Designing a minibinder for a Vibrio DNA-binding response regulator

Target, a DNA-binding response regulator from Vibrio (possibly one domain of it): MGLDNSSANILLVEDDHDLAQLVEMHLKFQGQNVHTTPSFQAASELVDEKEFDLLVLDRGLPDGDGLDICYQLRKQNNWTPVLMLTARDGEMDKVEGLEAGVDDYITKPFSVLEFQARVRNILRRASQACPSKETISTPNSLSFGELTIDLSCIRYR

Starting binder: SIYSEKIRIEIEFYQIANEILKAKDKKEARKLLEKLKKVYERYREIGGENSMLKNMVKEFIELLEQ

The predicted pose of the binder on its target:
């Protein structure tokens, strides 16, 4: 059996290398399993081949629009949660997202704190987890408000 | 841009934080913590503000400097 059955499998589709690296490192620090790709085509293939608990999709990909992946999923009756990353906060972009069935969006530039809060809300709603669980620490963890560190891997305790 | 610079420093911060979690002993972890503090100082010097990073430094101090 695997080590951790509470980890989410997250697909991150972002072509800005530094931003993708930051977001991936943050999510992995939270104990999540992260698959990262910079391209629309690779992301499209991955969602056909694997099941994810959350898709984090950039709209401005060099080879496509991440919103079209959401359309692709919804056509297949696949309701995997989608968080859109966008450089635009216009009314038309929001309407487009709602019509495509995205769960939330976040406007660049964003802070890791804002990102974490939106991811937590989406995953909580998808799992229908009790809201109070976010305030309970496990014996082998450190809590930093909305951030929890798994201490079970530390060798020097 | 200042946004991009903040991202790069945050990446460096997470890299060191992960090294602290993977350190073989407390001596190595404490050395890494001093490096983490300096990275956090640089983040603040360019106007970076992130209470999560501040709290992580505080928690690592409590873990390692006792």
């Amino acid at each position: 059996m695997g080590l951790d059955n509470s980890s989410a499998n997250i697909l991150l589709v972002e072509d800005d290398h530094d931003l993708a690296q930051l977001v991936e490192m943050h999510l992995k620090f939270q104990g999540q399993n992260v698959h990262t790709t910079p391209s629309f085509q690779a992301a499209s293939e991955l969602v056909d081949e694997k099941e994810f608990d959350l898709l984090v999709l950039d709209r401005g990909l060099p080879d496509g629009d991440g919103l079209d992946i959401c359309y692709q999923l919804r056509k297949q009756n696949n309701w995997t949660p989608v968080l859109m990353l966008t450089a635009r906060d216009g009314e038309m972009d929001k309407v487009e997202g709602l019509e495509a069935g995205v769960d939330d969006y976040i406007t660049k530039p964003f802070s890791v704190l804002e990102f974490q809060a939106r991811v937590r809300n989406i995953l909580r709603r998808a799992s229908q987890a009790c809201p109070s669980k976010e305030t309970i620490s496990t014996p082998n963890s450190l809590s930093f408000g909305e951030l929890t560190i798994d201490l079970s891997c530390i060798r020097y305790r | 841009s200042i946004y991009s610079e903040k991202i790069r420093i945050e990446i460096e911060f997470y890299q060191i934080a992960n090294e602290i979690l993977k350190a073989k002993d407390k001596k190595e972890a404490r050395k890494l913590l001093e490096k983490l503090k300096k990275v956090y100082e640089r983040y603040r010097e360019i106007g970076g503000e992130n209470s999560m990073l501040k709290n992580m430094v505080k928690e690592f101090i409590e873990l390692l400097e006792q």

All structures and effects described here come from computation, and none has been measured in an experiment.

Round 1. Binder E10, in helix 1, rests against target L22. What does the replacement E10Q do? Prediction: Binding is improved, and this becomes the running best. Q10 still rests against target L22, so the contacts do not explain the gain. Shedding a negative charge may help on a surface that includes the acidic target residues D16 and D18.

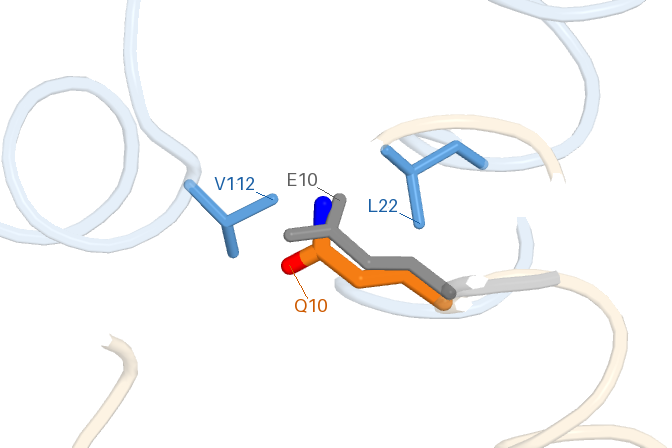
E10Q beside target L22 and V112, with the old side chain gray, the new one orange and target residues blue. Here and below, any dashes link polar atoms that lie close in one sampled model; only those that persist from model to model count as bonds in the text.

Round 2. In helix 1, binder I11 contacts target D18, Q21 and L22, while Y14 lies against target L22, M25, H26 and F29 and hydrogen-bonds to H26. Binder E59, in helix 3, has no lasting contact. How do I11L, Y14E and E59D fare together? Prediction: Binding is greatly reduced, and the binder cannot be placed reliably. Putting a charge where an aromatic ring covered a largely nonpolar patch is a likely cause, though the other replacements may contribute.

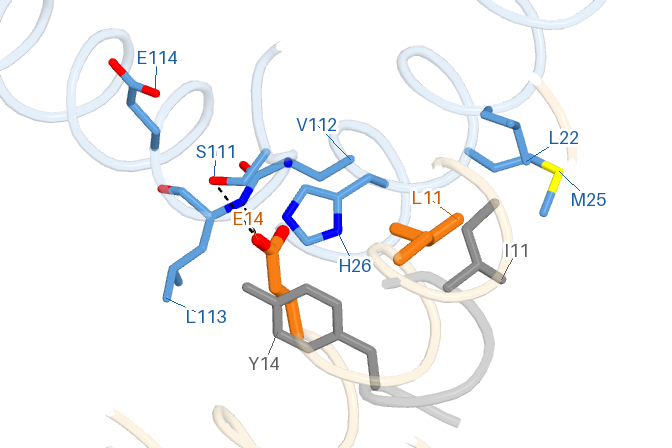
Y14E and I11L, with target residues including L22, M25 and H26.

Round 3. Binder R8, in helix 1, forms a salt bridge with target D18. What follows from R8E? Prediction: This replacement alone leaves binding greatly reduced, with no dependable pose. Reversing the charge presumably turns attraction to target D18 into repulsion.

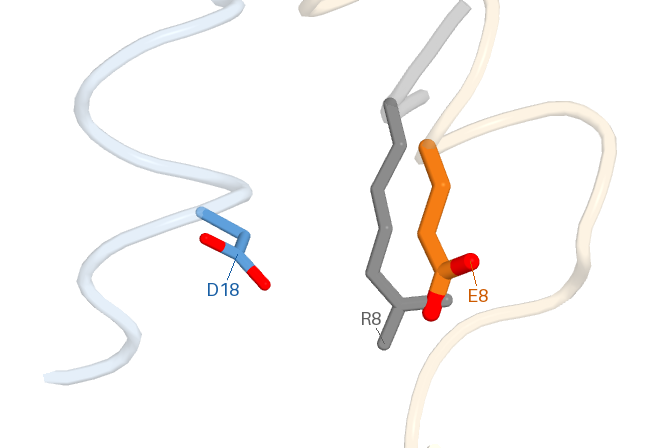
R8E beside target D18.

Round 4. Binder Q10 touches target L22. In helix 3, N55 has no stable contact and L63 grazes target I149 and I154. What is the effect of Q10L, N55P and L63I? Prediction: Binding is sharply reduced. L10 keeps the contact with target L22, neither P55 nor I63 holds one, and binder E49 takes over from N50 against target L113. Proline lacks the backbone NH that a helix needs and may distort helix 3, but its share of the loss is not isolated.

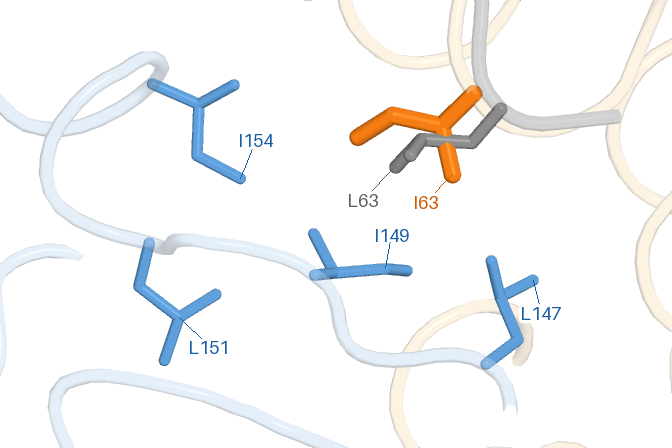
L63I among target L147, I149, L151 and I154.

Round 5. Binder K22, in helix 1, makes no lasting contact. Loop residue N50 leans on target L113, which S51, in helix 3, just brushes. How does the binder respond to K22R, N50E and S51A? Prediction: No convincing pose emerges, and binding is greatly reduced. A charge beside nonpolar target L113, or a change in the turn into helix 3, could be responsible.

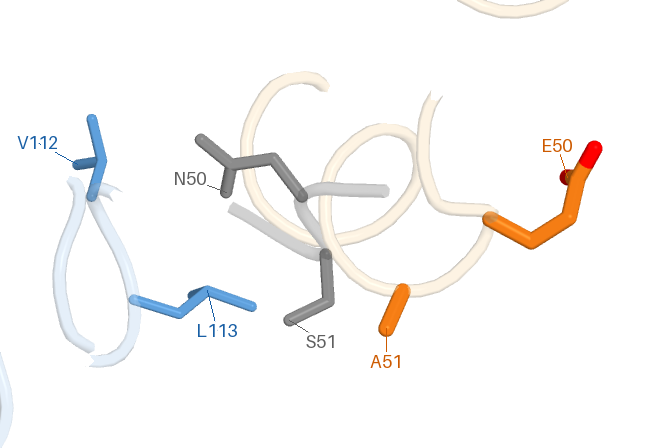
N50E and S51A near target V112 and L113, with the variant overlaid on the earlier pose.

Round 6. Binder N55, in helix 3, has no regular partner on the target. What happens with N55Y? Prediction: Binding is reduced. Y55 reaches target S143, but the added contact does not explain the loss. A bulky ring may simply fit poorly here.

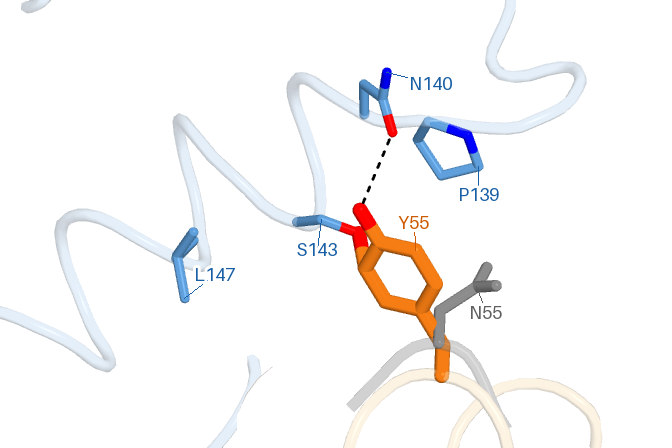
N55Y near target P139, N140, S143 and L147.

Round 7. Binder R8 pairs with target D18, Q10 touches target L22, and loop residue A23 skims target Y156. What do R8K, Q10M and A23S do together? Prediction: The result is much reduced binding. The pose shifts, and K8 touches target D18 without a salt bridge. M10 contacts target L22 and V112, while S23 has no steady partner. Positive charge alone may be insufficient at position 8, where arginine offers greater reach and more hydrogen-bond donors, although the other replacements cloud that inference.

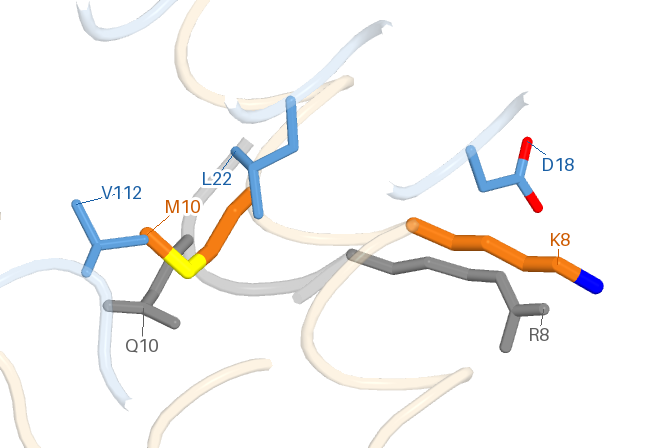
Q10M and R8K with target D18, L22 and V112.

Round 8. With binder R8 bridging to target D18 and Q10 against target L22, what comes of R8Q and Q10R? Prediction: Binding is greatly reduced, and the binder's placement becomes uncertain. An arginine at position 10 apparently cannot stand in for the one at position 8, and it may also be ill suited to nonpolar target L22.

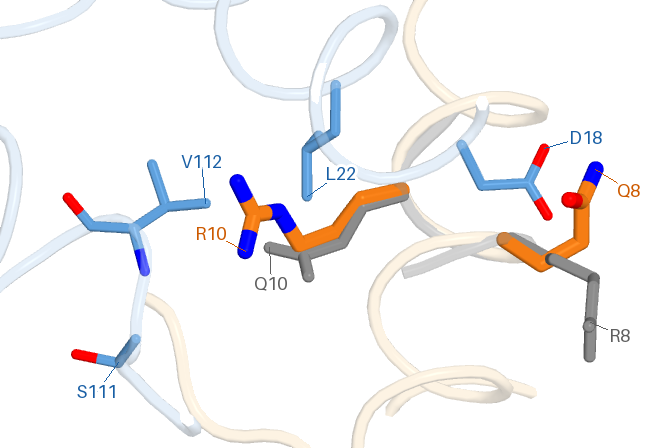
Q10R and R8Q near target D18, L22, S111 and V112, overlaid on the earlier pose.

Round 9. Binder Y14 spans target L22, M25, H26 and F29, and loop residue K24 lightly touches target Y156. How do Y14S and K24F affect the complex? Prediction: Binding is heavily reduced, with no trustworthy pose. Serine keeps a hydroxyl but is far too short to fill the ring's space. That probably matters most, though K24F is not tested separately.

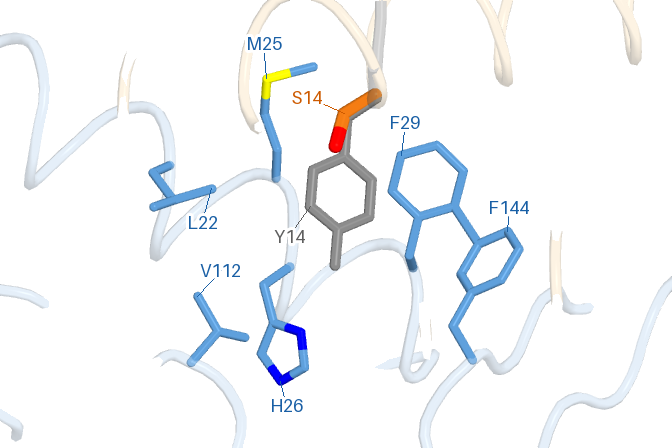
Y14S overlaid on the earlier pose, with target residues including L22, M25, H26 and F29.

Round 10. Binder Q15, in helix 1, lies against target M25, while K22 and E59 have no consistent contacts. What is the outcome of Q15I, K22R and E59K? Prediction: A large reduction in binding follows. The pose moves, and binder L21 meets target F144. I15 only grazes target M25, as R22 does target F144 and K59 does target D150. These glancing contacts may be a poor trade for the earlier fit, but no single cause stands out.

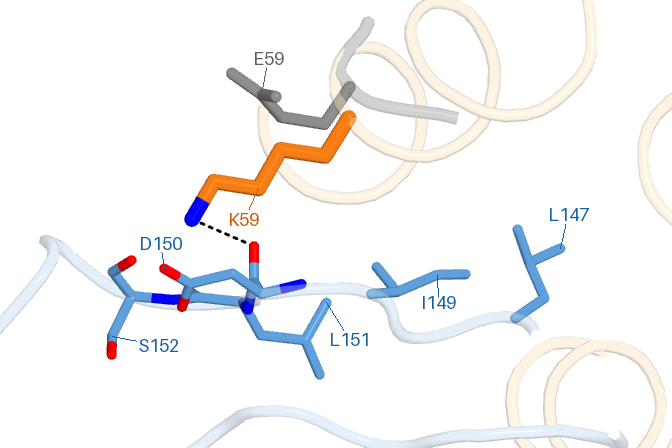
E59K near target L147, I149, D150, L151 and S152.

Round 11. In helix 1, binder S4 has no stable contact and N18 rests on target F29. What do S4R and N18L bring? Prediction: Binding is improved, and both replacements enter the running best. R4 forms salt bridges with target D16 and D18, whereas L18 only brushes target F29. A further positive charge at this acidic patch is the likelier source of the gain, although the two changes arrive together.

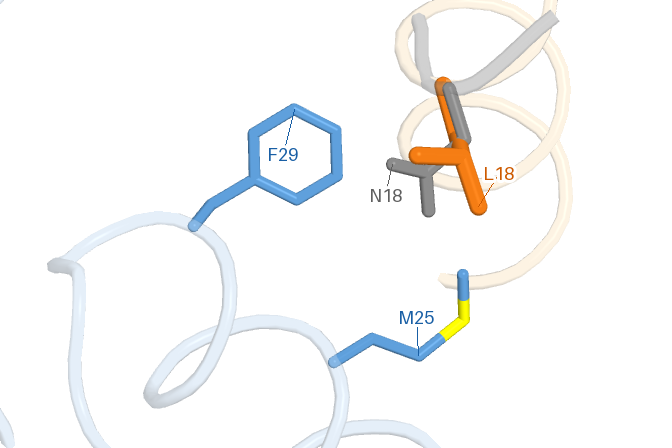
N18L beside target M25 and F29.

Round 12. Near the start of helix 1, binder Y3 sits on target P109 and R4 pairs with target D16 and D18. How do Y3L and R4S fare? Prediction: Binding is strongly reduced. L3 still touches target P109, but S4 holds no contact. Elsewhere, binder L21 reaches target L142 and binder L63 reaches target I154. The lost salt bridges probably count, and leucine may also sit less well on proline than an aromatic ring does.

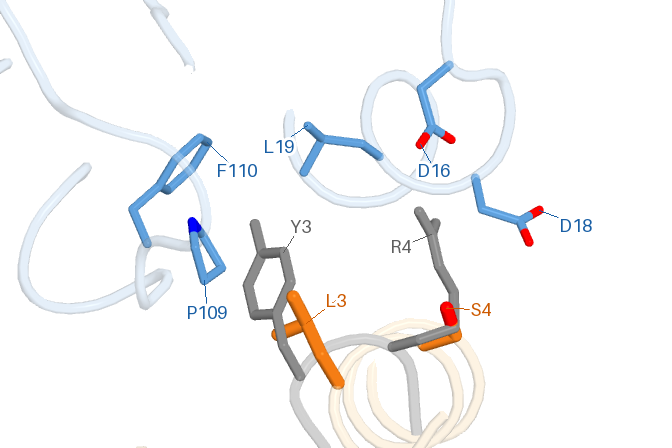
Y3L and R4S with target D16, D18, L19, P109 and F110.

Round 13. Binder L18 makes light contact with target F29. What does L18E do? Prediction: Binding is essentially unchanged, so the running best keeps L18. E18 lies against target F29, perhaps using the nonpolar stem of its side chain. This tolerance suggests that R4 supplies most of the gain in round 11.

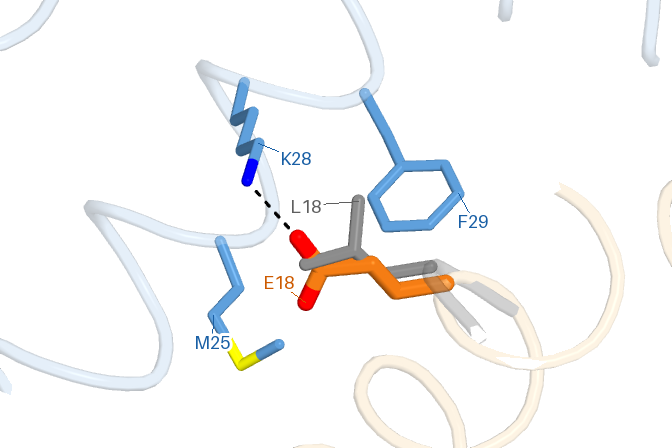
L18E near target M25, K28 and F29.

Round 14. Binder L36, in helix 2, has no lasting target contact. In helix 3, S51 skims target L113 and M52 contacts target H26 and L113. What results from L36A, S51Y and M52F? Prediction: Binding is improved, and all three are carried forward. Y51 settles on target L113, which binder N50 no longer touches, and F52 meets target H26, Q30, L113 and Q116. A36 makes no steady contact. The rings plausibly cover this patch more fully, though no replacement can be credited alone.

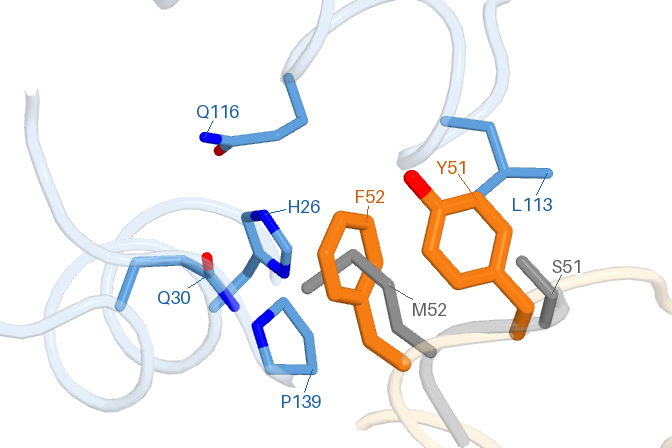
M52F and S51Y with target H26, Q30, L113, Q116 and P139.

Round 15. Binder Y14 covers target L22, M25, H26 and F29. In helix 3, E59 grazes target P139 and L142, and L64 rests on target Y156. What happens with Y14S, E59L and L64W? Prediction: Binding is greatly reduced, and no reliable pose is found. Y14S is shared with round 9, which strengthens the inference that the tyrosine is needed, even with the new rings in helix 3.

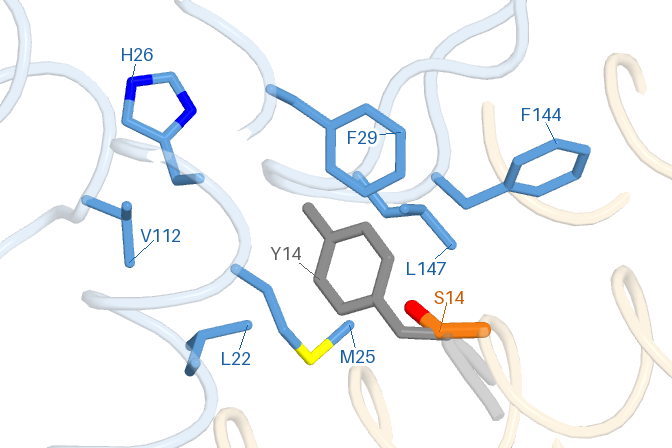
Y14S with target residues including L22, M25, H26 and F29.

Round 16. Binder Q10 touches target L22, and binder A29, in helix 2, contacts target Y156. What is the effect of Q10V and A29V? Prediction: Binding is reduced. V10 stays on target L22, but V29 loses target Y156 and the pose shifts. Binder I7, Y14 and K26 also part from target L19, L22 and Y156, respectively. Valine branches close to the backbone and favors helices less than either old residue, so either replacement could disturb the fit.

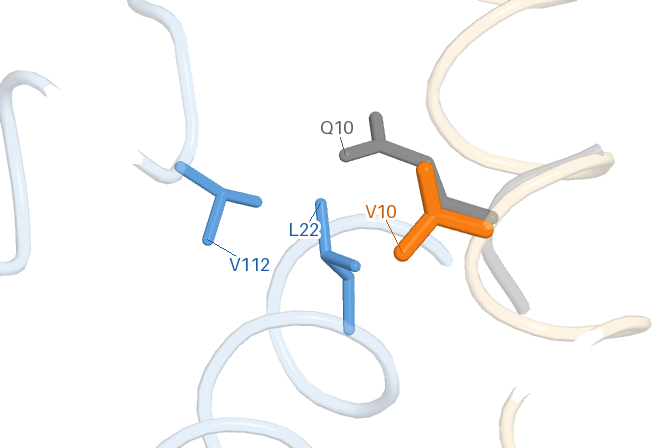
Q10V beside target L22 and V112.

The best design overall comes from round 14 and carries S4R, E10Q, N18L, L36A, S51Y and M52F. Its predicted binding is greatly improved over the start, and its interface is modelled with confidence.

Final binder: SIYREKIRIQIEFYQIALEILKAKDKKEARKLLEKAKKVYERYREIGGENYFLKNMVKEFIELLEQ

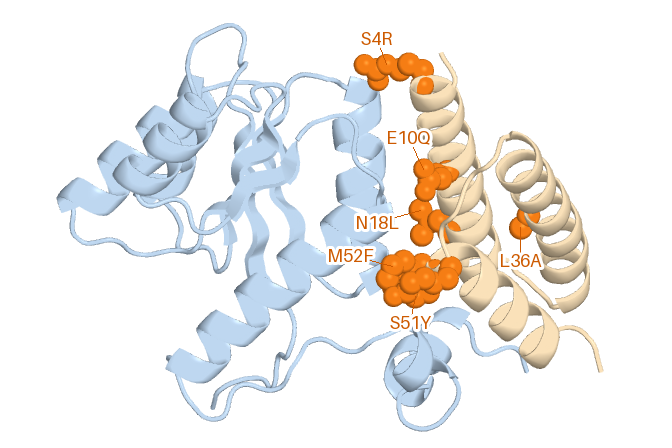
The final complex, with the target pale blue, the binder pale orange and side chains changed from the start shown as orange spheres.

For this target, the predictions favor arginines at binder positions 4 and 8, facing target D16 and D18, and tyrosine at position 14, covering target L22, M25 and F29 and hydrogen-bonding to H26. Nonpolar binder I7 and I11 flank target L22, and neutral glutamine fares best at position 10, although most alternatives are tried only in combination. Aromatic rings at binder positions 51 and 52 appear to suit the patch around target L113. At the edges, binder Y3 rests on target P109, and the backbone of binder I20 hydrogen-bonds to target Y156. Binder position 18 accepts leucine or glutamate about equally.

The predictions argue against reversing the charge at binder position 8 or putting tyrosine at position 55. With less certainty, because other replacements accompany them, they also disfavor any other loss of the two arginines, a small or charged residue at position 14, and proline within helix 3.